# Reading a nanobody interface on an archaeal nucleotidyltransferase domain

A tryptophan on a helix is the landmark of this site, with hydrophobic side chains beside it and an acidic strand nearby. The target is a nucleotidyltransferase domain-containing protein from Archaea, and the binder is a nanobody (VHH). Every structure and outcome here is computed by a model, not measured in an assay.

Target sequence: MSKRKTSTISIKQMLEEIKTRLVSTFDPKKIILFGSYAWGDPREASDLDLYIIMKSADPPHRRTVKVVDILWDLLEEQDMDILVVTPEELETQLHKGDPFVKEIIERGEILYERDNE

Starting nanobody: QVQLVESGGGSVQAGGSLRLSCAASGRTDDIYGSAWFRQAPGKERENVAVIFAADGSTYYAESVKGRFTISRDNAKNTVYLQMNSLKPEDTAVYYCAAALLDPVNPYRLRFKMYWGQGTQVTVSS

Predicted starting complex, target first:
């Protein structure tokens, strides 16, 4: 009878919740889903791979931890691989021809993009 | 990788106390926070208490505030849950969990949860 006794939410619901928290807290320019959930064959234990582009005055490690601070309770449900860059850092990585960043931008699923951008 | 081993579970009368221990080994320096969860039969698993590595701040579920205390002994890499004034509704399997931050580079963190095997706590009326 019990469909699921865990508090597991669907990946779709999880992504919507993550989007809502990130947008309300950080006002990001863009949130991109990459990896197996975007272009692969996700399995139950697959990480959620998130690429977040936002303005920030913090050093890279500190802004990434701030993102983790608002998502930590979701870790019970889903492991995560989180990248956070500024628009300027993205441009630098693209100018260097970083193949990992190129793949994310070209093949990733845009979950959120700020208007006027 | 981190390995977590719980101990201290058992049976106790209502109003009694138990202390659970969670010994961590492996990449213990990368722990962002440690937590206790519990799952009673037929119920969803719930977070009971959290302790954060950076500043030692804590969080408690409303149902256990004032009765349970989470603490950490950094020298032993061990997290404790002191459970006082136990009630029959505290009966559950208790799980230790640790959240690890794995900094791949300055811009990228992997954020993963590791779990112990669980320890049974049974509170008789």

Numbering runs sequentially along each chain and follows no antibody scheme. In the starting complex, binder V50 and F52 in CDR2 and F111 in CDR3 surround the landmark, target W72. CDR3 also runs alongside the strand, where binder Y107, L109 and F111 make backbone hydrogen bonds with target V84, I82 and M80, respectively. Each variant is compared with the baseline, the best design so far, and all substitutions are in the binder.

## CDR3 between the helix and the strand

A99G+L101I, early in CDR3, sharply decreases predicted affinity. Binder A99 only grazes target L75, while binder L101 rests against target V68. The model cannot place the variant reliably, so its contacts are unknown. Glycine may loosen the loop, or isoleucine's earlier branch may fit the helix poorly.

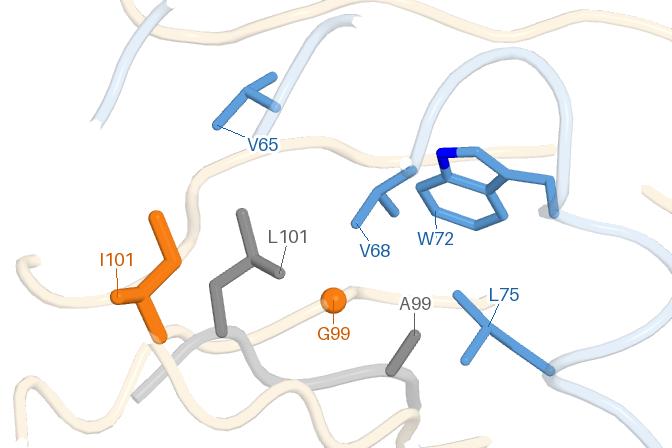
Binder A99G+L101I near target V65, V68, W72 and L75, with old side chains gray, new ones orange and target residues blue. Each close-up shows one of several predicted models, with close polar atoms joined by dashes; only those that persist from model to model count as bonds in the text.

L101P+P106V is much less likely to bind, by the model. The original residues touch target V68 and P60, respectively, and no dependable complex emerges after the change. Proline restricts backbone geometry, so adding one and removing another could reshape CDR3.

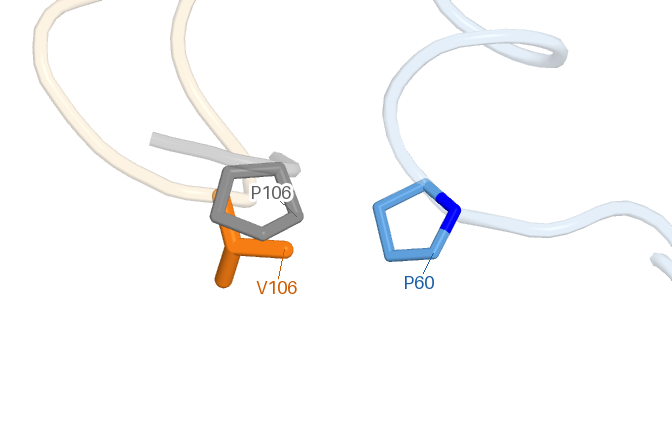
Binder P106V beside target P60.

With L109V+F111W, predicted binding is greatly reduced. Both positions pair with the target strand, while the leucine side chain meets target T64 and the phenylalanine sits among target V68, W72 and L75. The variant's placement is uncertain. Tryptophan may be too large for that hollow, although the valine could also contribute.

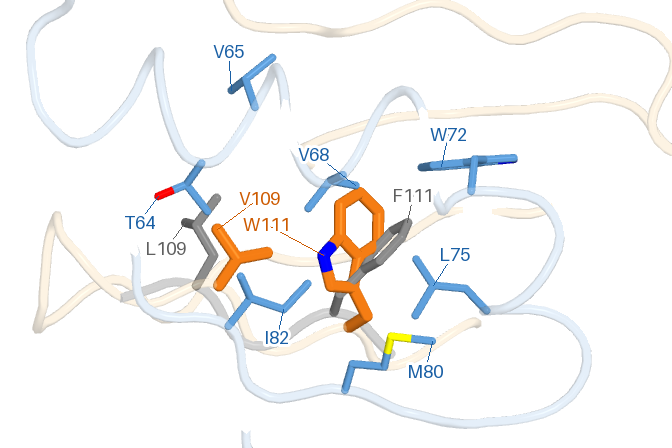
Binder L109V+F111W among target T64, V68, W72, L75, M80 and I82.

## The acidic patch and the strand edge

P106I+K112R increases predicted affinity and becomes the baseline. Binder I106 touches target P60, as the proline does. Binder R112 keeps the salt bridge to target D47 and adds one to target D79. Arginine's broad charged group plausibly helps it reach both carboxylates, but the gain cannot be assigned to either substitution alone.

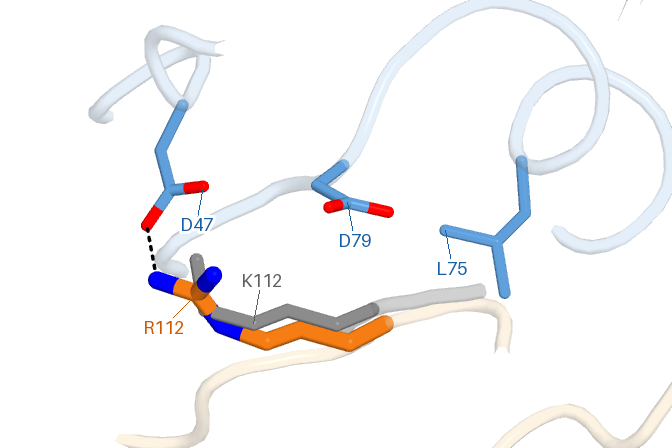
Binder K112R near target D47, L75 and D79.

Predicted binding is improved by L109N+R110K, and both substitutions are carried forward. Binder N109 preserves the contact with target T64 and the backbone bond to I82. Binder K110 forms salt bridges with both target D47 and D81, where arginine reaches only D81. Elsewhere, binder L101, Y107 and W115 pick up contacts with target T64, Q93 and E76, respectively. Wider charge pairing and a closer overall fit may both help.

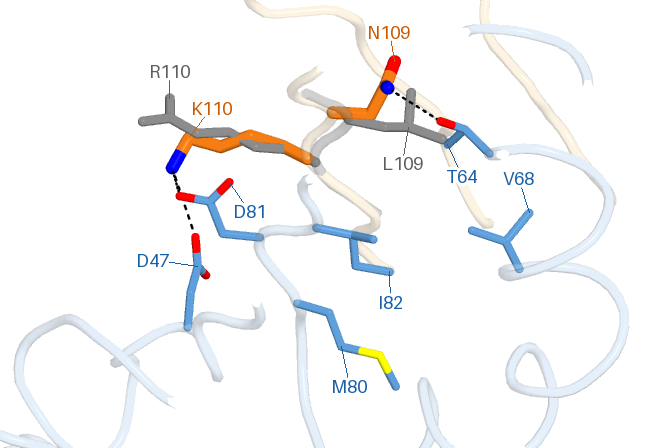
Binder L109N+R110K with target D47, T64, D81 and I82.

F52T+Y107L is computed to be strongly unfavorable. In the baseline, binder F52 lies against target W72, and binder Y107 spans target P60, V85, E89 and Q93. The model finds no convincing arrangement without these two rings. The smaller replacements probably cover less of the target, though either loss might dominate.

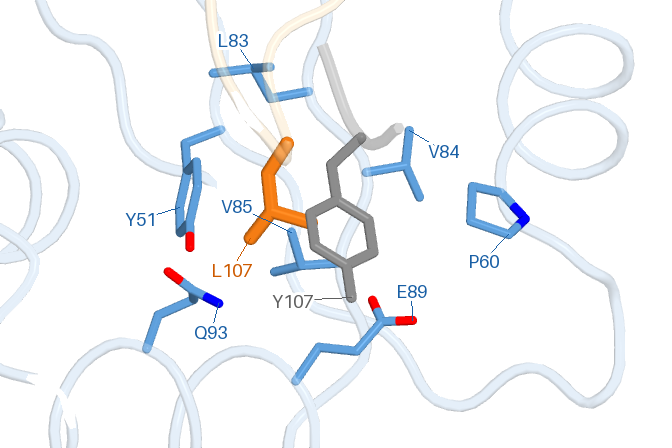
Binder Y107L near target P60, V84, V85, E89 and Q93.

N109H+R112K is more likely to bind, by the model, and takes over as the baseline. Binder H109 retains the contacts with target T64 and I82, and binder L101 now also reaches target V65. The restored K112 touches target D79 but lacks the arginine's salt bridge to D47, so that bridge appears dispensable here. Histidine may seat the loop better, but the contacts do not clearly explain the gain.

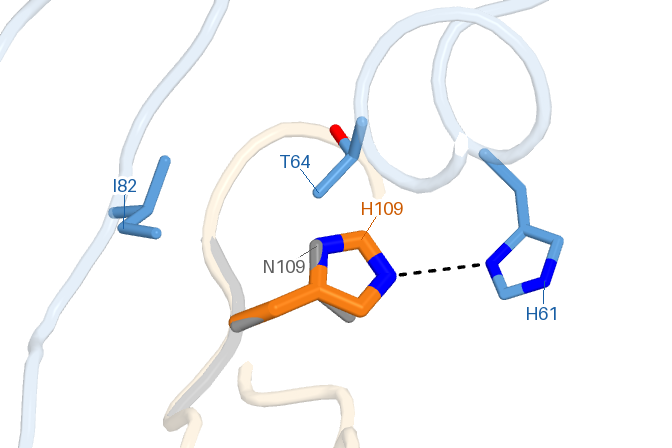
Binder N109H beside target H61, T64 and I82.

For A99M+Y107Q, predicted affinity decreases steeply. The small A99, at the margin of target L75, gives way to a long side chain, and position 107 loses the ring that covers target P60 and V85. With no reliable complex to inspect, crowding at the loop base and lost aromatic contact are both possible causes.

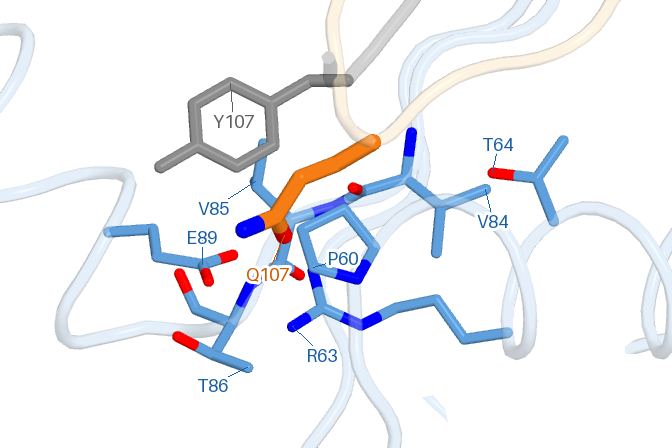
Binder Y107Q, overlaid on the earlier design's pose, near target P60, V84, V85 and E89.

## The helix face and its hydrophobic hollow

F52W+L101D reduces predicted binding. Despite its size, binder W52 only brushes target W72. Binder D101 skims target H61 and V65, whereas leucine lies across T64, V65 and V68. Some contacts appear elsewhere, but binder F111 loses target W72, binder K110 its salt bridge to D81, and binder M113 its hydrogen bond to D79. A short, charged side chain probably suits this largely nonpolar face poorly.

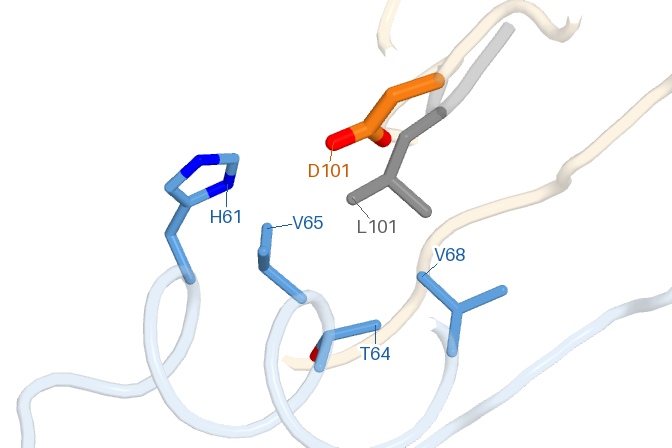
Binder L101D facing target H61, T64, V65 and V68.

The model rates R108L+F111D far less likely to bind. Binder R108 normally pairs with target D81 and lies along L83 and F100, while binder F111 fills the hydrophobic hollow. No trustworthy placement results. The pair removes a positive charge and adds a negative one beside an acidic strand, and burying aspartate in the hollow would likely be costly.

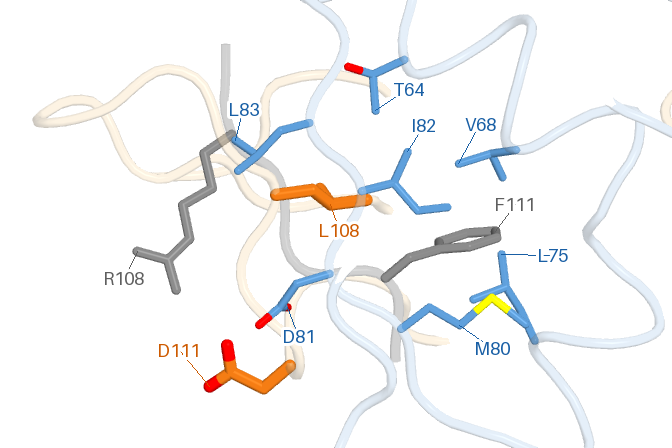
Binder R108L+F111D among target V68, L75, M80, D81 and L83.

L101E+K112T brings a large decrease in predicted affinity. Binder E101 hydrogen-bonds to target H61 but gives up T64, V65 and V68, while binder T112 still touches target D79. As in the aspartate variant, binder F111 loses target W72 and binder K110 its bridge to D81. A new hydrogen bond apparently does not repay these losses.

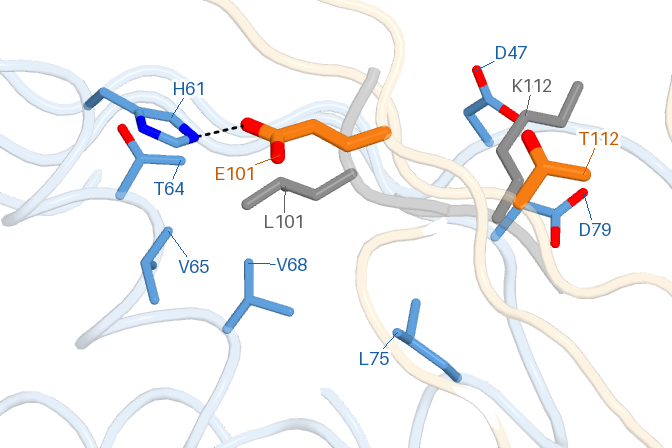
Binder L101E+K112T with target D47, H61, V65, V68 and D79.

Predicted binding is severely reduced with Y107D+F111Y. The baseline rings occupy opposite ends of the paired strand, near target V85 and M80, and the variant has no well-defined binding mode. Aspartate may be repelled by target E89, and tyrosine's hydroxyl may lack a partner among target V68, W72 and L75.

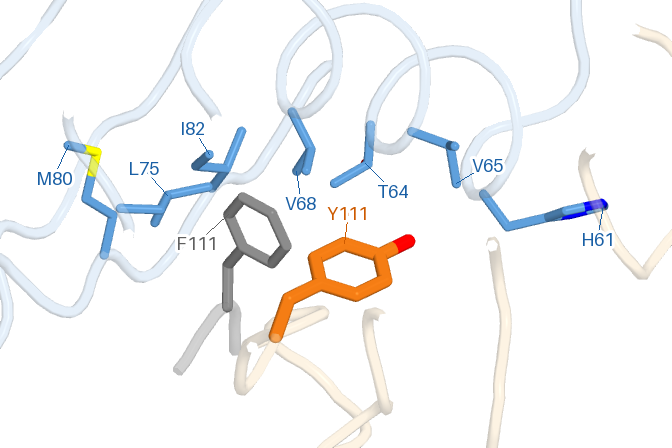
Binder F111Y near target T64, V68, L75, M80 and I82.

## CDR1 and the surrounding loops

Y32L+K110A is computed to be highly unfavorable. Binder Y32, in CDR1, leans on target V68 and W72 and hydrogen-bonds to D69, while binder K110 links target D47 and D81. The new complex is too uncertain to read, but leucine cannot supply a side-chain hydrogen bond, nor alanine a salt bridge.

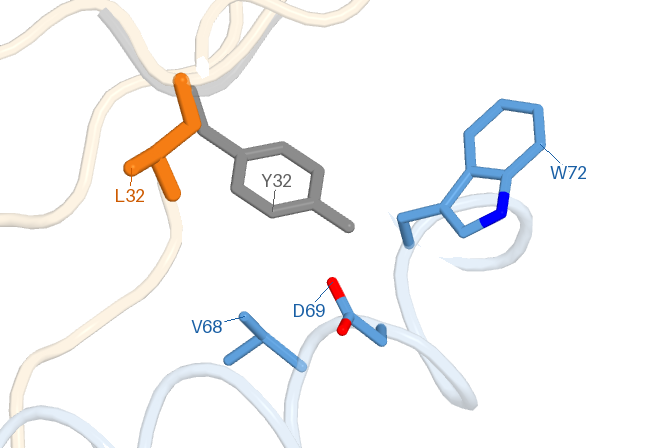
Binder Y32L, superimposed on the earlier design's pose, beside target V68, D69 and W72.

With Y32W+Y107D, predicted affinity falls a long way. One tyrosine normally engages target D69 and its neighbors, the other the surface around target P60, and the model cannot settle on a position for the variant. Both variants carrying Y107D fare poorly, which casts suspicion on the aspartate and leaves the effect of W32 unresolved.

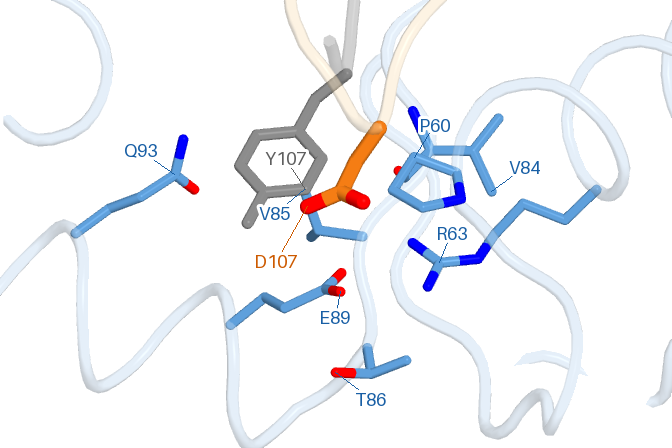
Binder Y107D, laid onto the earlier design's pose, near target P60, V85, E89 and Q93.

R108K+H109E greatly reduces predicted binding. Binder K108 keeps the salt bridge to target D81 but no longer reaches F100. Binder E109 holds on to target T64 and I82 and adds a hydrogen bond to H61. Despite some gains elsewhere, binder Y107 loses its backbone bond to target V84, and binder M113 and R45 lose close packing with target L75 and E76, respectively. The loop may shift enough to weaken the strand pairing.

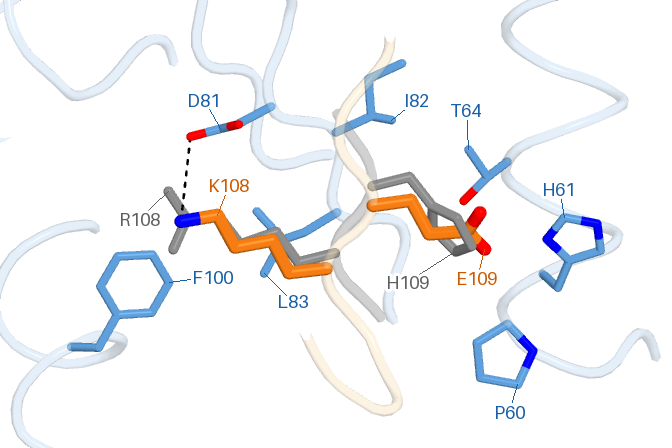
Binder R108K+H109E with target H61, T64, D81, L83 and F100.

By the model, F52Y+L101H is much less likely to bind. Binder Y52 makes only glancing contact with target D69 and W72, and binder H101 finds no consistent partner. Binder Y107 loses its backbone bond to target V84, K110 its bridge to target D81, and F111 its contact with target W72. This resembles the other polar replacements of L101, although Y52 may share responsibility.

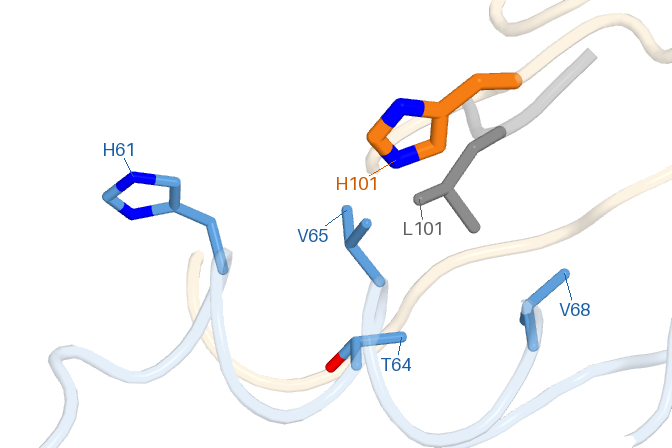
Binder L101H opposite target H61, T64, V65 and V68.

A99F+Y107Q is computed to be very unfavorable. It puts a bulky ring where alanine scarcely reaches target L75 and removes the ring beside target P60, leaving no credible complex. Both Y107Q variants also enlarge position 99, so the two effects cannot be separated.

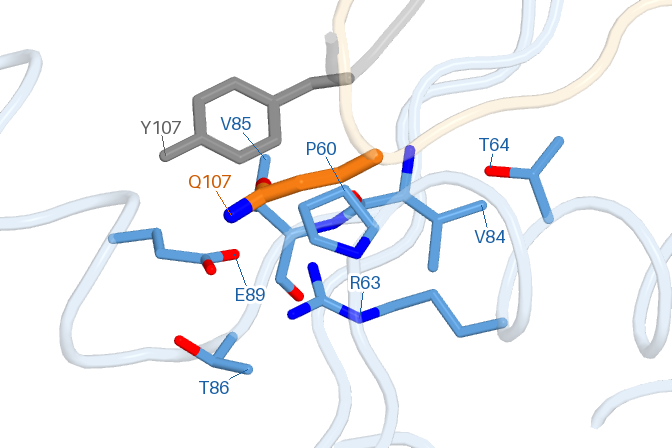
Binder Y107Q, placed on the earlier design's pose, with target P60, R63, V85 and E89.

## The whole interface

The best design carries P106I+L109H+R110K, with position 112 back at its original lysine. Its predicted binding is greatly improved over the start, and its interface is modelled with confidence.

Final nanobody: QVQLVESGGGSVQAGGSLRLSCAASGRTDDIYGSAWFRQAPGKERENVAVIFAADGSTYYAESVKGRFTISRDNAKNTVYLQMNSLKPEDTAVYYCAAALLDPVNIYRHKFKMYWGQGTQVTVSS

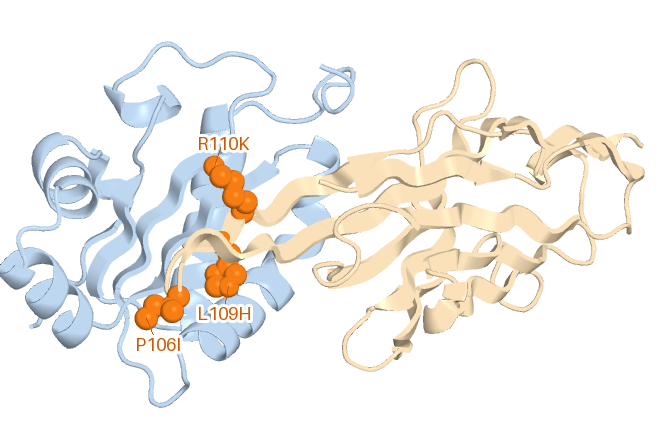
The final complex, with the target pale blue, the binder pale orange and the side chains of P106I+L109H+R110K as orange spheres.

The predictions favor a CDR3 that pairs with the target strand through the backbones of binder positions 107, 109 and 111, and that presents positive side chains to target D47, D79 and D81. Arginine at binder 108 supplies both charge and reach toward target F100, lysine at 110 spans two aspartates, and either lysine or arginine serves at 112. Binder position 109 accepts asparagine or histidine, and 106 accepts isoleucine.

Around that strand, the favored binder keeps its nonpolar and aromatic contacts: L101 on the helix, F111 in the hollow, Y32 and F52 against target W72, and Y107 across target P60 and V85. Because every substitution comes with a partner, these individual preferences are inferences. The predictions argue against polar residues at binder 101, acidic residues along the paired strand, loss of the ring at 107, and changes in size at 99 or 111.